# Nanobody substitutions at the RelE interface

The target is the addiction module toxin RelE from Verrucomicrobiota.

Target sequence: MRLTPAPDRHNLCRVRVIKEKFLREAAPAKSKAGKWLLTWIAVVKNADWRSIRDVRATYPSADPVKVASGRMVTIFNVCGNDFRLITAIHYDKQRLYTLRFMTHADYSKNDWKKEL

Starting nanobody, numbered sequentially along the chain: QVQLVESGGGLVQAGDSLRLSCAASGRTSSIFVMAWFRQAPGKEREFVAAIIWSSGYTYYADSVRGRFTISKDNAKNTVNLRMNSLKSEDTAIYYCAALNYYSYDAIPRPSEYKYWGQGTQVTVSS

Predicted starting complex, target first:
């Protein structure tokens, strides 16, 4: 089995974004946040992310956090520091779930940590 | 903090229309979703309709789809629920609620909403 993803173009694994429709509904495509999220979705769908290291190669500020349920989430900065997108990434299945989208101010209250 | 105040409830006859309003005040810039829930006597609070503040996208419970319309007025920070073709089973206390984040799975779940109005009674007689 080959482990060098860049030279092996046959059967590339790519991340599936689960519930991406609703994220686009949350931030209209014409808005600053919507434009950022459309680019993010395209990047993710072409990515072969196997760990947080791979995520951070593209999004250096991505933040893995353990939440109250014991699960790991990965947080992305949207439009610099305007918003936060909270996701769950299942690297073994190449699936990303969009969980919450909120302002930086509400993110900083940490309610999501206790609730997820 | 966000405060929500409902108005427009009342007694109507089956087949009538009624319009509810919900005025939001306080830190309204953090509102992502405004929703209506209702609770009939002896029943759990159930989802009715929601609107995504930024995009205007709407969601409806199956029981009200095609009869109820949710809308927003950005200038007044209000959300309206126009209820047409009212039935006796629509009788309930109607509550306005708000989420300070977007999550599709949270929209129909009353336990996820932090901000609630006091409720307004809608009674539909035959």
């Amino acid at each position: 089995m080959r482990l060098t993803p860049a030279p092996d173009r046959h059967n590339l694994c790519r991340v599936r974004v689960i519930k991406e429709k609703f994220l686009r509904e949350a931030a209209p495509a014409k808005s600053k946040a919507g434009k950022w999220l459309l680019t993010w979705i395209a990047v993710v769908k072409n990515a072969d992310w196997r760990s947080i290291r791979d995520v951070r190669a593209t999004y250096p500020s991505a933040d893995p956090v353990k939440v109250a349920s014991g699960r790991m989430v990965t947080i992305f900065n949207v439009c610099g520091n305007d918003f936060r997108l909270i996701t769950a990434i299942h690297y073994d299945k190449q699936r990303l779930y969009t969980l919450r989208f909120m302002t930086h101010a509400d993110y900083s209250k940490n309610d999501w940590k206790k609730e997820l | 903090q966000v405060q929500l105040v409902e108005s427009g409830g009342g007694l109507v006859q089956a087949g009538d229309s009624l319009r509810l309003s919900c005025a939001a005040s306080g830190r309204t810039s953090s509102i992502f979703v405004m929703a209506w829930f209702r609770q009939a006597p002896g029943k759990e609070r159930e989802f009715v309709a929601a609107i995504i503040w930024s995009s205007g996208y709407t969601y409806y419970a199956d029981s009200v789809r095609g009869r109820f319309t949710i809308s927003k007025d950005n200038a007044k920070n209000t959300v309206n629920l126009r209820m047409n073709s009212l039935k006796s089973e629509d009788t309930a206390i109607y509550y306005c609620a708000a989420l300070n984040y977007y999550s599709y799975d949270a929209i129909p779940r009353p336990s996820e909403y932090k901000y609630w109005g006091q409720g307004t009674q809608v009674t539909v007689s035959s």

All structures and outcomes here are computed predictions, not measurements, and real binding may differ.

## The target's strands and neighboring helix

Step 1 introduces p.Phe32Asp into the starting nanobody, the initial reference. Binder Phe32, in CDR1, rests against target Phe83, Phe101, Met102 and Thr103. Following the substitution, the complex is predicted to be far less stable, and the reference stays. No reliable binding geometry emerges, probably because a small, charged carboxylate is poorly suited to this largely hydrophobic strand surface.

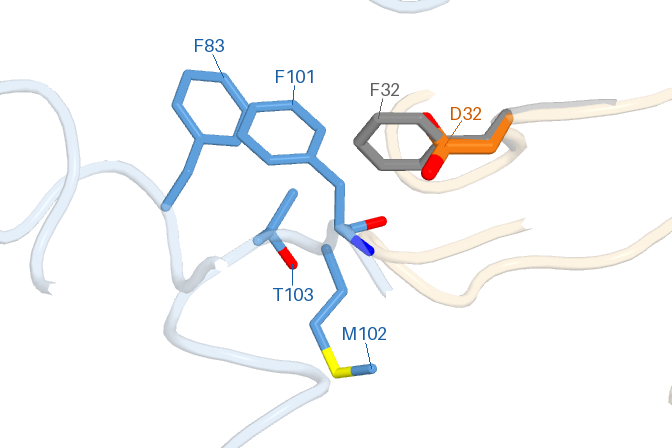
p.Phe32Asp overlaid on the reference pose near target Phe83, Phe101, Met102 and Thr103, with the old side chain gray, the new one orange and target residues blue. The close-ups each come from a single predicted structure, whose polar contacts are dashed; the text counts only contacts that most of the models share.

Step 2 makes p.Tyr104His in CDR3, where the tyrosine lies against Phe22 of the target helix. The substitution is predicted to be unfavorable for binding and is dropped. His104 instead touches target Leu99 and forms a backbone hydrogen bond with it, while binder Ser103 loses its own bond to that residue. New contacts from binder Ser30 to target Asp106 and binder Ser54 to target Pro28 apparently do not offset this rearrangement.

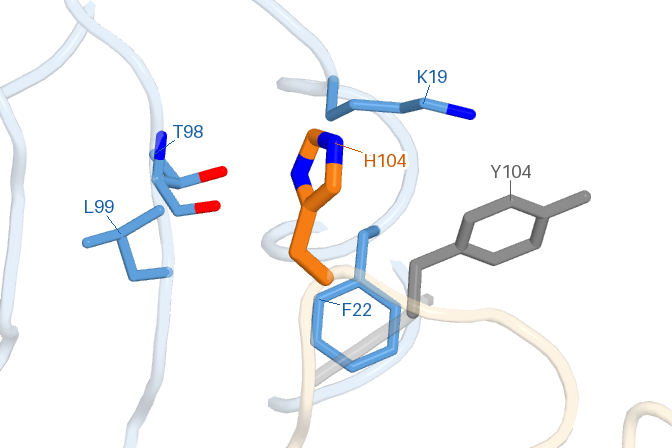
p.Tyr104His with target Lys19, Phe22, Thr98 and Leu99.

Step 3 combines p.Ile52Leu + p.Ser103Phe. Ile52 in CDR2 touches target Ala26, and Ser103 in CDR3 hydrogen-bonds to the backbone of target Leu99. Predicted binding is far worse than that of the reference, which is retained. The model cannot place the binder with confidence. Replacing a small hydrogen-bonding side chain with a bulky ring could be responsible, but so could the altered branching at position 52.

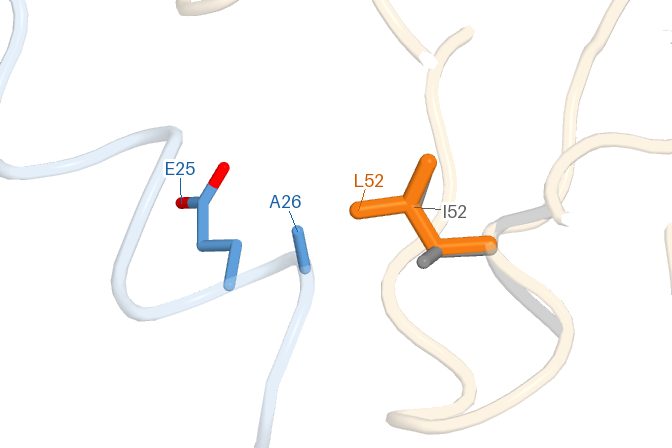
p.Ile52Leu overlaid on the reference pose near target Glu25 and Ala26.

Step 4 tests p.Tyr102Phe. This CDR3 tyrosine contacts target Phe22 and Ala26, hydrogen-bonds to the Phe22 backbone, and pairs its own backbone with that of target Phe101. The modelled complex is more stable after the substitution, and the variant becomes the reference. Phe102 gives up the bond to Phe22, keeps the other contacts and also reaches target Glu25. The site seems to reward nonpolar packing more than a hydroxyl, which is costly to strip of water.

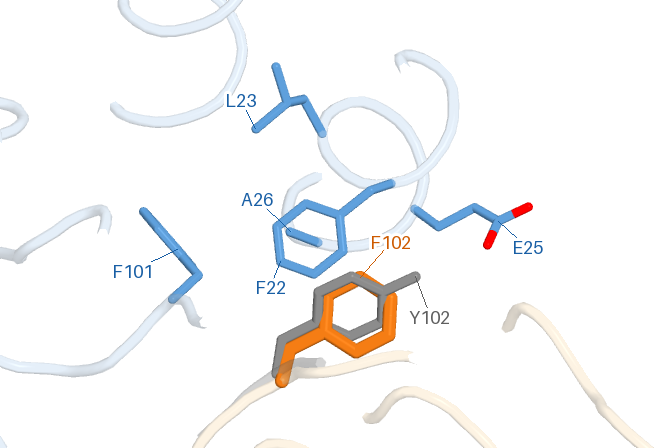
p.Tyr102Phe with target Phe22, Leu23, Glu25, Ala26 and Phe101.

Step 5 applies p.Tyr104Ser. In the current reference, Tyr104 spans target Lys19, Phe22 and Glu25 and hydrogen-bonds to Glu25. The change is computed to be unfavorable for binding and is not kept. Ser104 touches target Phe22 and Leu99 and bonds to the backbones of target Thr98 and Leu99. The lost Glu25 and Lys19 contacts may matter more here than those gained along the strand.

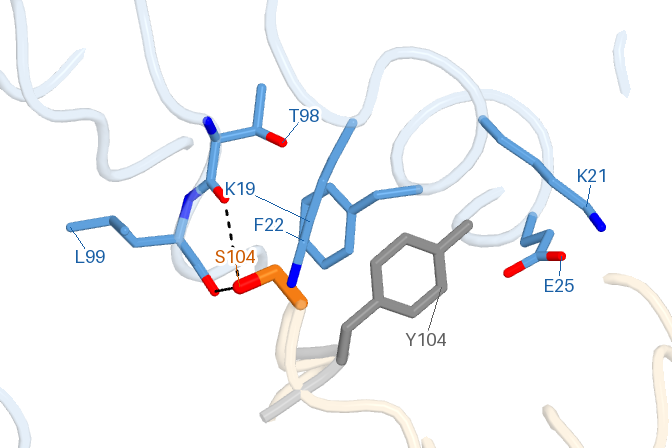
p.Tyr104Ser with target Lys19, Phe22, Glu25, Thr98 and Leu99.

## Around target Glu25 and Arg100

Step 6 brings together p.Ser54Asp + p.Tyr101Gln + p.Ser103Thr. Binder Ser54 and Ser103 hydrogen-bond to the backbones of target Ala26 and Leu99, respectively. Binder Tyr101 bonds to target Arg100 and lies against it and Met102. The variant is expected to bind far worse than the reference and is discarded. Its placement is uncertain. An acid near target Glu25 and the loss of the Tyr101 ring are both plausible causes, and neither is isolated.

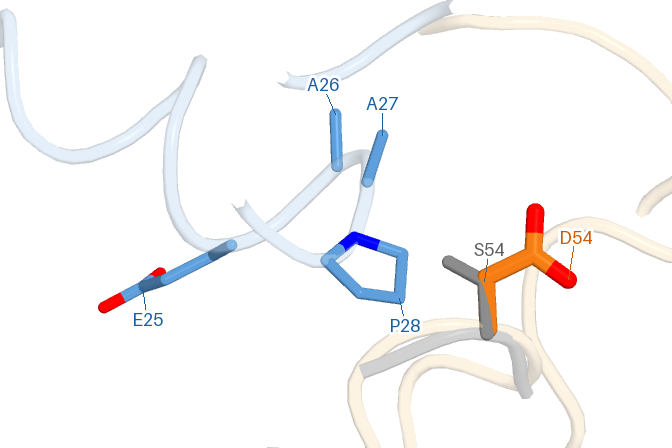
p.Ser54Asp overlaid on the reference pose near target Glu25, Ala26, Ala27 and Pro28.

Step 7 pairs p.Ser55Met + p.Phe102Asn. Ser55 in CDR2 bonds to the backbone of target Glu25, while Phe102 covers target Phe22, Glu25 and Ala26 and pairs with the Phe101 backbone. The predicted complex is far less stable, so the reference holds. No dependable structure results. Asparagine is likely too short and polar to replace the ring, although the longer side chain at 55 may contribute.

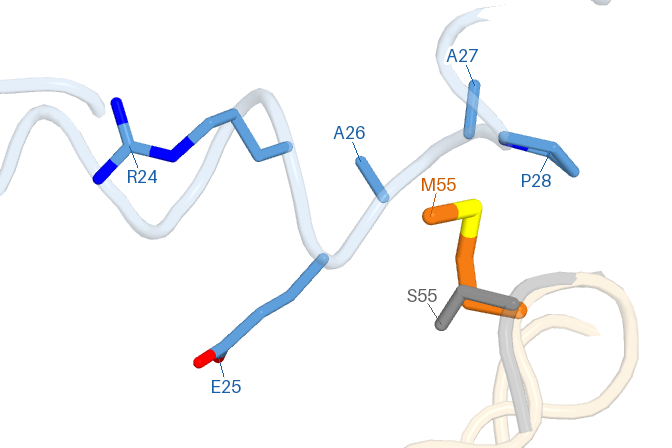
p.Ser55Met overlaid on the reference pose near target Arg24, Glu25, Ala26 and Pro28.

Step 8 introduces p.Arg27Lys + p.Tyr57Lys + p.Tyr101Lys. Arg27 in CDR1 sits near the like-charged target Lys109, Tyr57 in CDR2 leans on target Glu25, and Tyr101 engages target Arg100 and Met102. The set is predicted to be strongly unfavorable for binding and is set aside. The model finds no convincing arrangement. Lys101 would bring positive charge beside target Arg100, one possible cause among the combined changes.

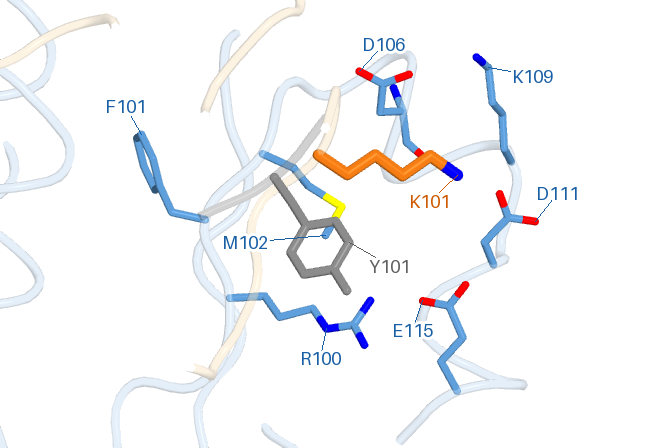
p.Tyr101Lys overlaid on the reference pose near target Arg100, Met102, Asp106 and Lys109.

Step 9 makes p.Tyr57Lys + p.Ser103Leu, replacing the ring against target Glu25 and the serine bonded to the target Leu99 backbone. Computed binding is worse than that of the reference, which continues unchanged. Lys57 forms a salt bridge with Glu25 but also approaches the positive target Lys21. Leu103 touches target Arg100 and loses the Leu99 bond, and binder Ser54 takes over the Glu25 backbone bond from Ser55. Repulsion or the missing strand bond may outweigh the salt bridge.

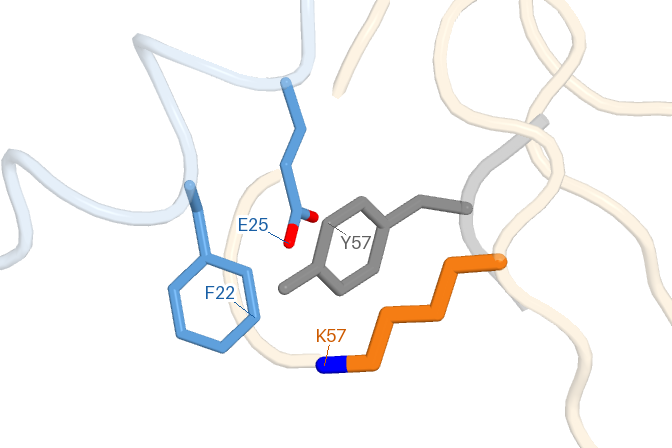
p.Tyr57Lys with target Phe22 and Glu25.

Step 10 tests p.Ser55Asp + p.Tyr104Glu. Both original residues hydrogen-bond to target Glu25, and Tyr104 also contacts target Lys19 and Phe22. Following these substitutions, the complex is expected to be far less stable, and the reference remains. The binder has no well-defined position. Both new side chains are acidic, so repulsion from Glu25 is a reasonable inference.

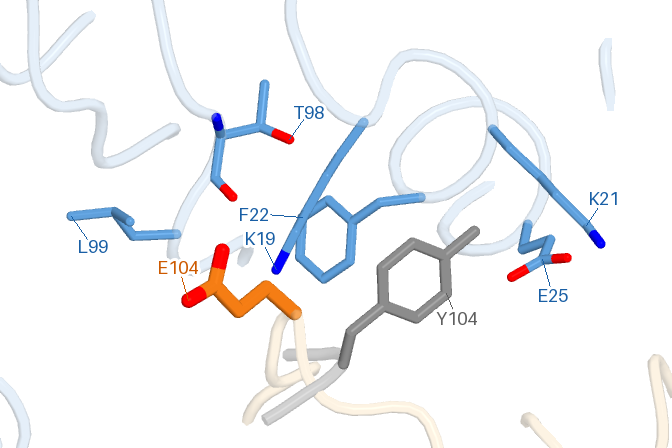
p.Tyr104Glu with target Lys19, Lys21, Phe22 and Glu25.

Step 11 applies p.Phe32Tyr + p.Tyr101Asp. Binder Phe32 meets target Phe83, Phe101 and Met102, and binder Tyr101 meets target Arg100 and Met102. The pair is modelled as strongly unfavorable for binding and is not adopted. No trustworthy pose is obtained. Aspartate could in principle attract Arg100, but it lacks the ring's packing surface, and the added hydroxyl at 32 may also fit poorly.

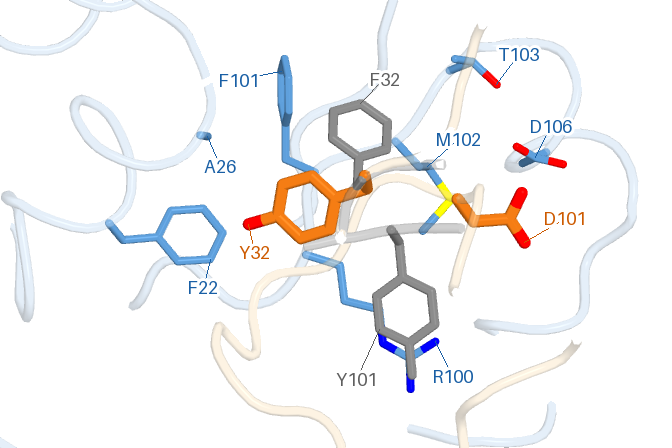
p.Phe32Tyr + p.Tyr101Asp overlaid on the reference pose near target Arg100, Phe101, Met102 and Thr103.

Step 12 combines p.Tyr57Arg + p.Tyr104Ser. Both tyrosines touch target Glu25, with Tyr104 also bonding to it and reaching target Lys19 and Phe22. Predicted binding is better than that of the reference, and both substitutions carry forward. Arg57 lies along Glu25 and forms a salt bridge with it, while Ser104 hydrogen-bonds to target Lys19 and Thr98. Binder Ser54 shifts its backbone partner from target Ala26 to Glu25, and binder Ser55 and Tyr59 lose their bonds to Glu25. Since p.Tyr104Ser alone was unfavorable in step 5, the gain probably depends on Arg57, by itself or in cooperation with the smaller residue at 104.

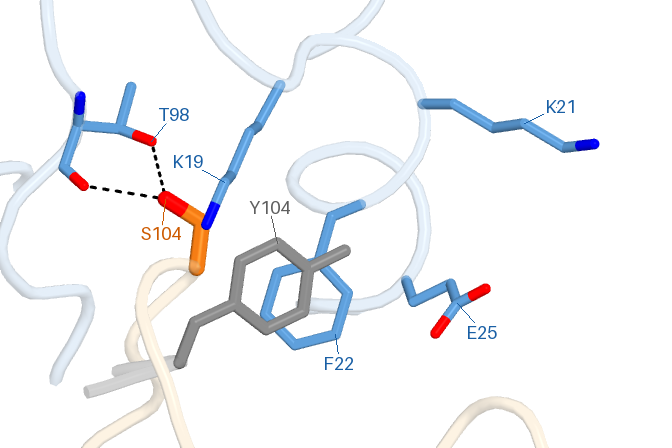
p.Tyr104Ser with target Lys19, Phe22, Glu25 and Thr98.

## CDR3 and the flanking loops

Step 13 introduces p.Phe102Tyr + p.Ser103Glu + p.Asp105Glu. Phe102 contacts the target helix and the Phe101 backbone, Ser103 bonds to the target Leu99 backbone, and Asp105 only grazes target Lys19 and Phe22. The computed complex is far less stable, and the reference stands. The model does not settle on a binding mode. Tyr102 supported a defined interface in the starting design, so suspicion falls more on the glutamates, particularly the one replacing Ser103.

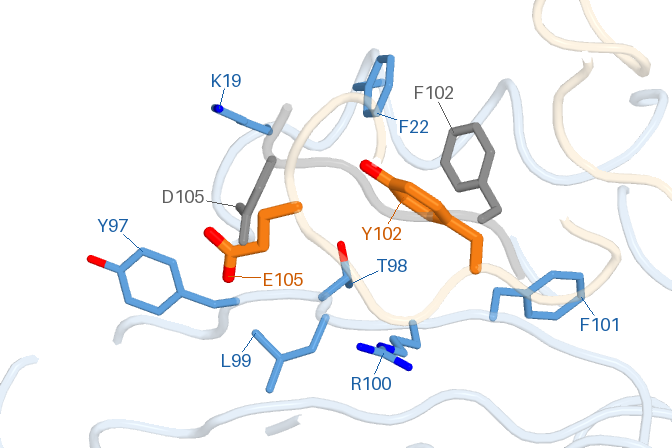
p.Phe102Tyr + p.Asp105Glu overlaid on the reference pose near target Lys19, Phe22, Leu99 and Phe101.

Step 14 makes p.Ser29Tyr + p.Phe102Glu + p.Ser104Gln. Ser29 in CDR1 brushes target Thr103, Phe102 rests on target Phe22, Glu25 and Ala26, and Ser104 bonds to target Lys19 and Thr98. The combination is predicted to be strongly unfavorable for binding and is dropped. Tyr29 remains peripheral, and Gln104 touches Lys19 and keeps the Thr98 bond. Glu102 retains the backbone pairing with target Phe101, but both it and binder Arg57 lose their packing against Glu25. A carboxylate between hydrophobic residues and near another acid is the likeliest liability.

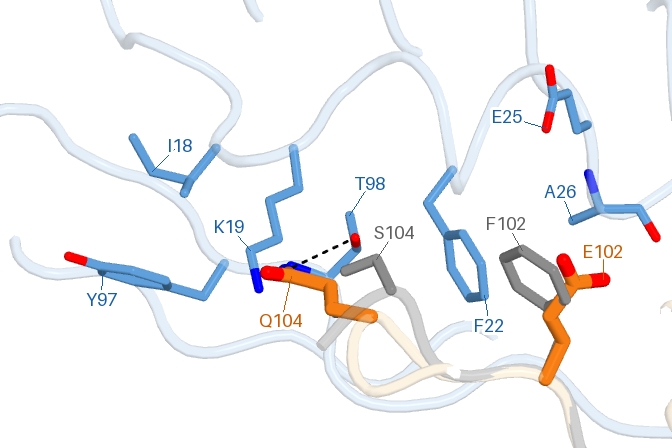
p.Phe102Glu + p.Ser104Gln with target Lys19, Phe22, Glu25, Ala26 and Thr98.

Step 15 tests p.Phe102Met + p.Pro108Ser + p.Glu112Ser, all in CDR3. Phe102 has the same helix and backbone contacts, Pro108 has no persistent target partner, and Glu112 forms a salt bridge with target Arg100. Binding is expected to be better than that of the reference, and the variant replaces it. Met102 preserves the phenylalanine's contacts, while neither new serine steadily engages the target. Binder Ile107 now meets target Phe22. Binder Ser104 loses its hydrogen bonds, and binder Lys114 its salt bridge to target Glu115. The loop may settle more comfortably around Phe22, but the contacts do not clearly explain the gain or assign it to one substitution.

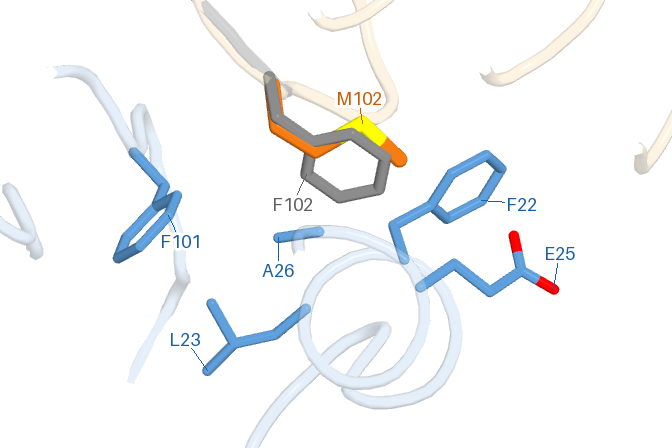
p.Phe102Met with target Phe22, Leu23, Glu25, Ala26 and Phe101.

Step 16 applies p.Phe32Tyr + p.Ser54Val + p.Asn100Ser. Phe32 contacts target Phe83, Phe101 and Met102. Ser54 bonds to the target Glu25 backbone and touches Ala27 and Pro28, while Asn100 in CDR3 bonds to target Asp106. The predicted complex is far less stable, and the reference is kept. Tyr32 retains only Phe101, Val54 keeps its packing without the hydrogen bond, and Ser100 makes only marginal contact. Binder Arg27, Ile52 and Met102 also lose contacts, suggesting that the interface loosens broadly.

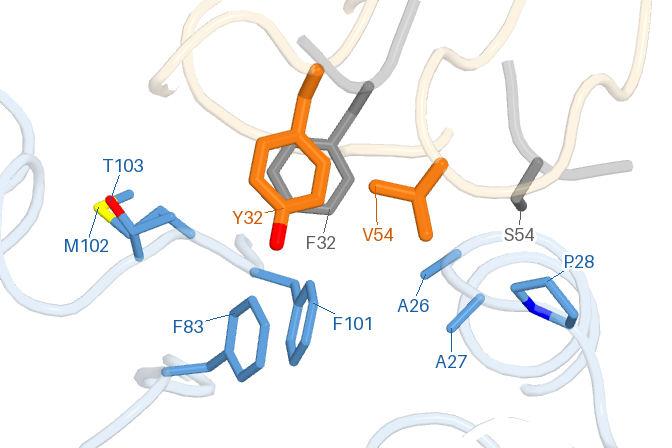
p.Phe32Tyr + p.Ser54Val with target Ala27, Pro28, Phe83, Phe101 and Met102.

## The complete interface

The best design overall comes from step 15 and carries p.Tyr57Arg + p.Phe102Met + p.Tyr104Ser + p.Pro108Ser + p.Glu112Ser. It is predicted to bind far better than the starting nanobody, with a confidently modelled interface.

Final sequence: QVQLVESGGGLVQAGDSLRLSCAASGRTSSIFVMAWFRQAPGKEREFVAAIIWSSGRTYYADSVRGRFTISKDNAKNTVNLRMNSLKSEDTAIYYCAALNYMSSDAISRPSSYKYWGQGTQVTVSS

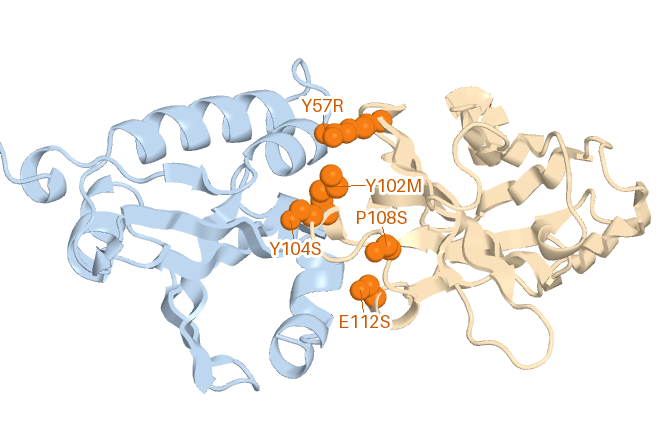
The final complex, with the target pale blue, the binder pale orange and side chains that differ from the start as orange spheres.

The predictions favor hydrophobic coverage of the target's helix and adjoining strands. Binder Phe32 suits target Phe83, Phe101 and Met102. Binder position 102 favors a sizeable nonpolar side chain, phenylalanine or methionine, against target Phe22 and Ala26, with its backbone paired to target Phe101. Binder Ile52, Tyr59 and Ile107 add further cover on Phe22.

Around this core, the predictions favor Arg57 opposite target Glu25, small hydrogen-bonding serines at binder positions 54 and 103, Tyr101 against target Arg100, and Asn100 and Arg27 facing target Asp106. Ser104 is favored only in designs that also carry Arg57, and the salt bridge from binder position 112 appears dispensable.

The predictions argue against aspartate at binder position 32, charged or small polar residues at 102, and added acids near target Glu25. Every variant replacing binder Phe32, Tyr101 or Ser103 also fares worse in the model, although only p.Phe32Asp shows this in isolation.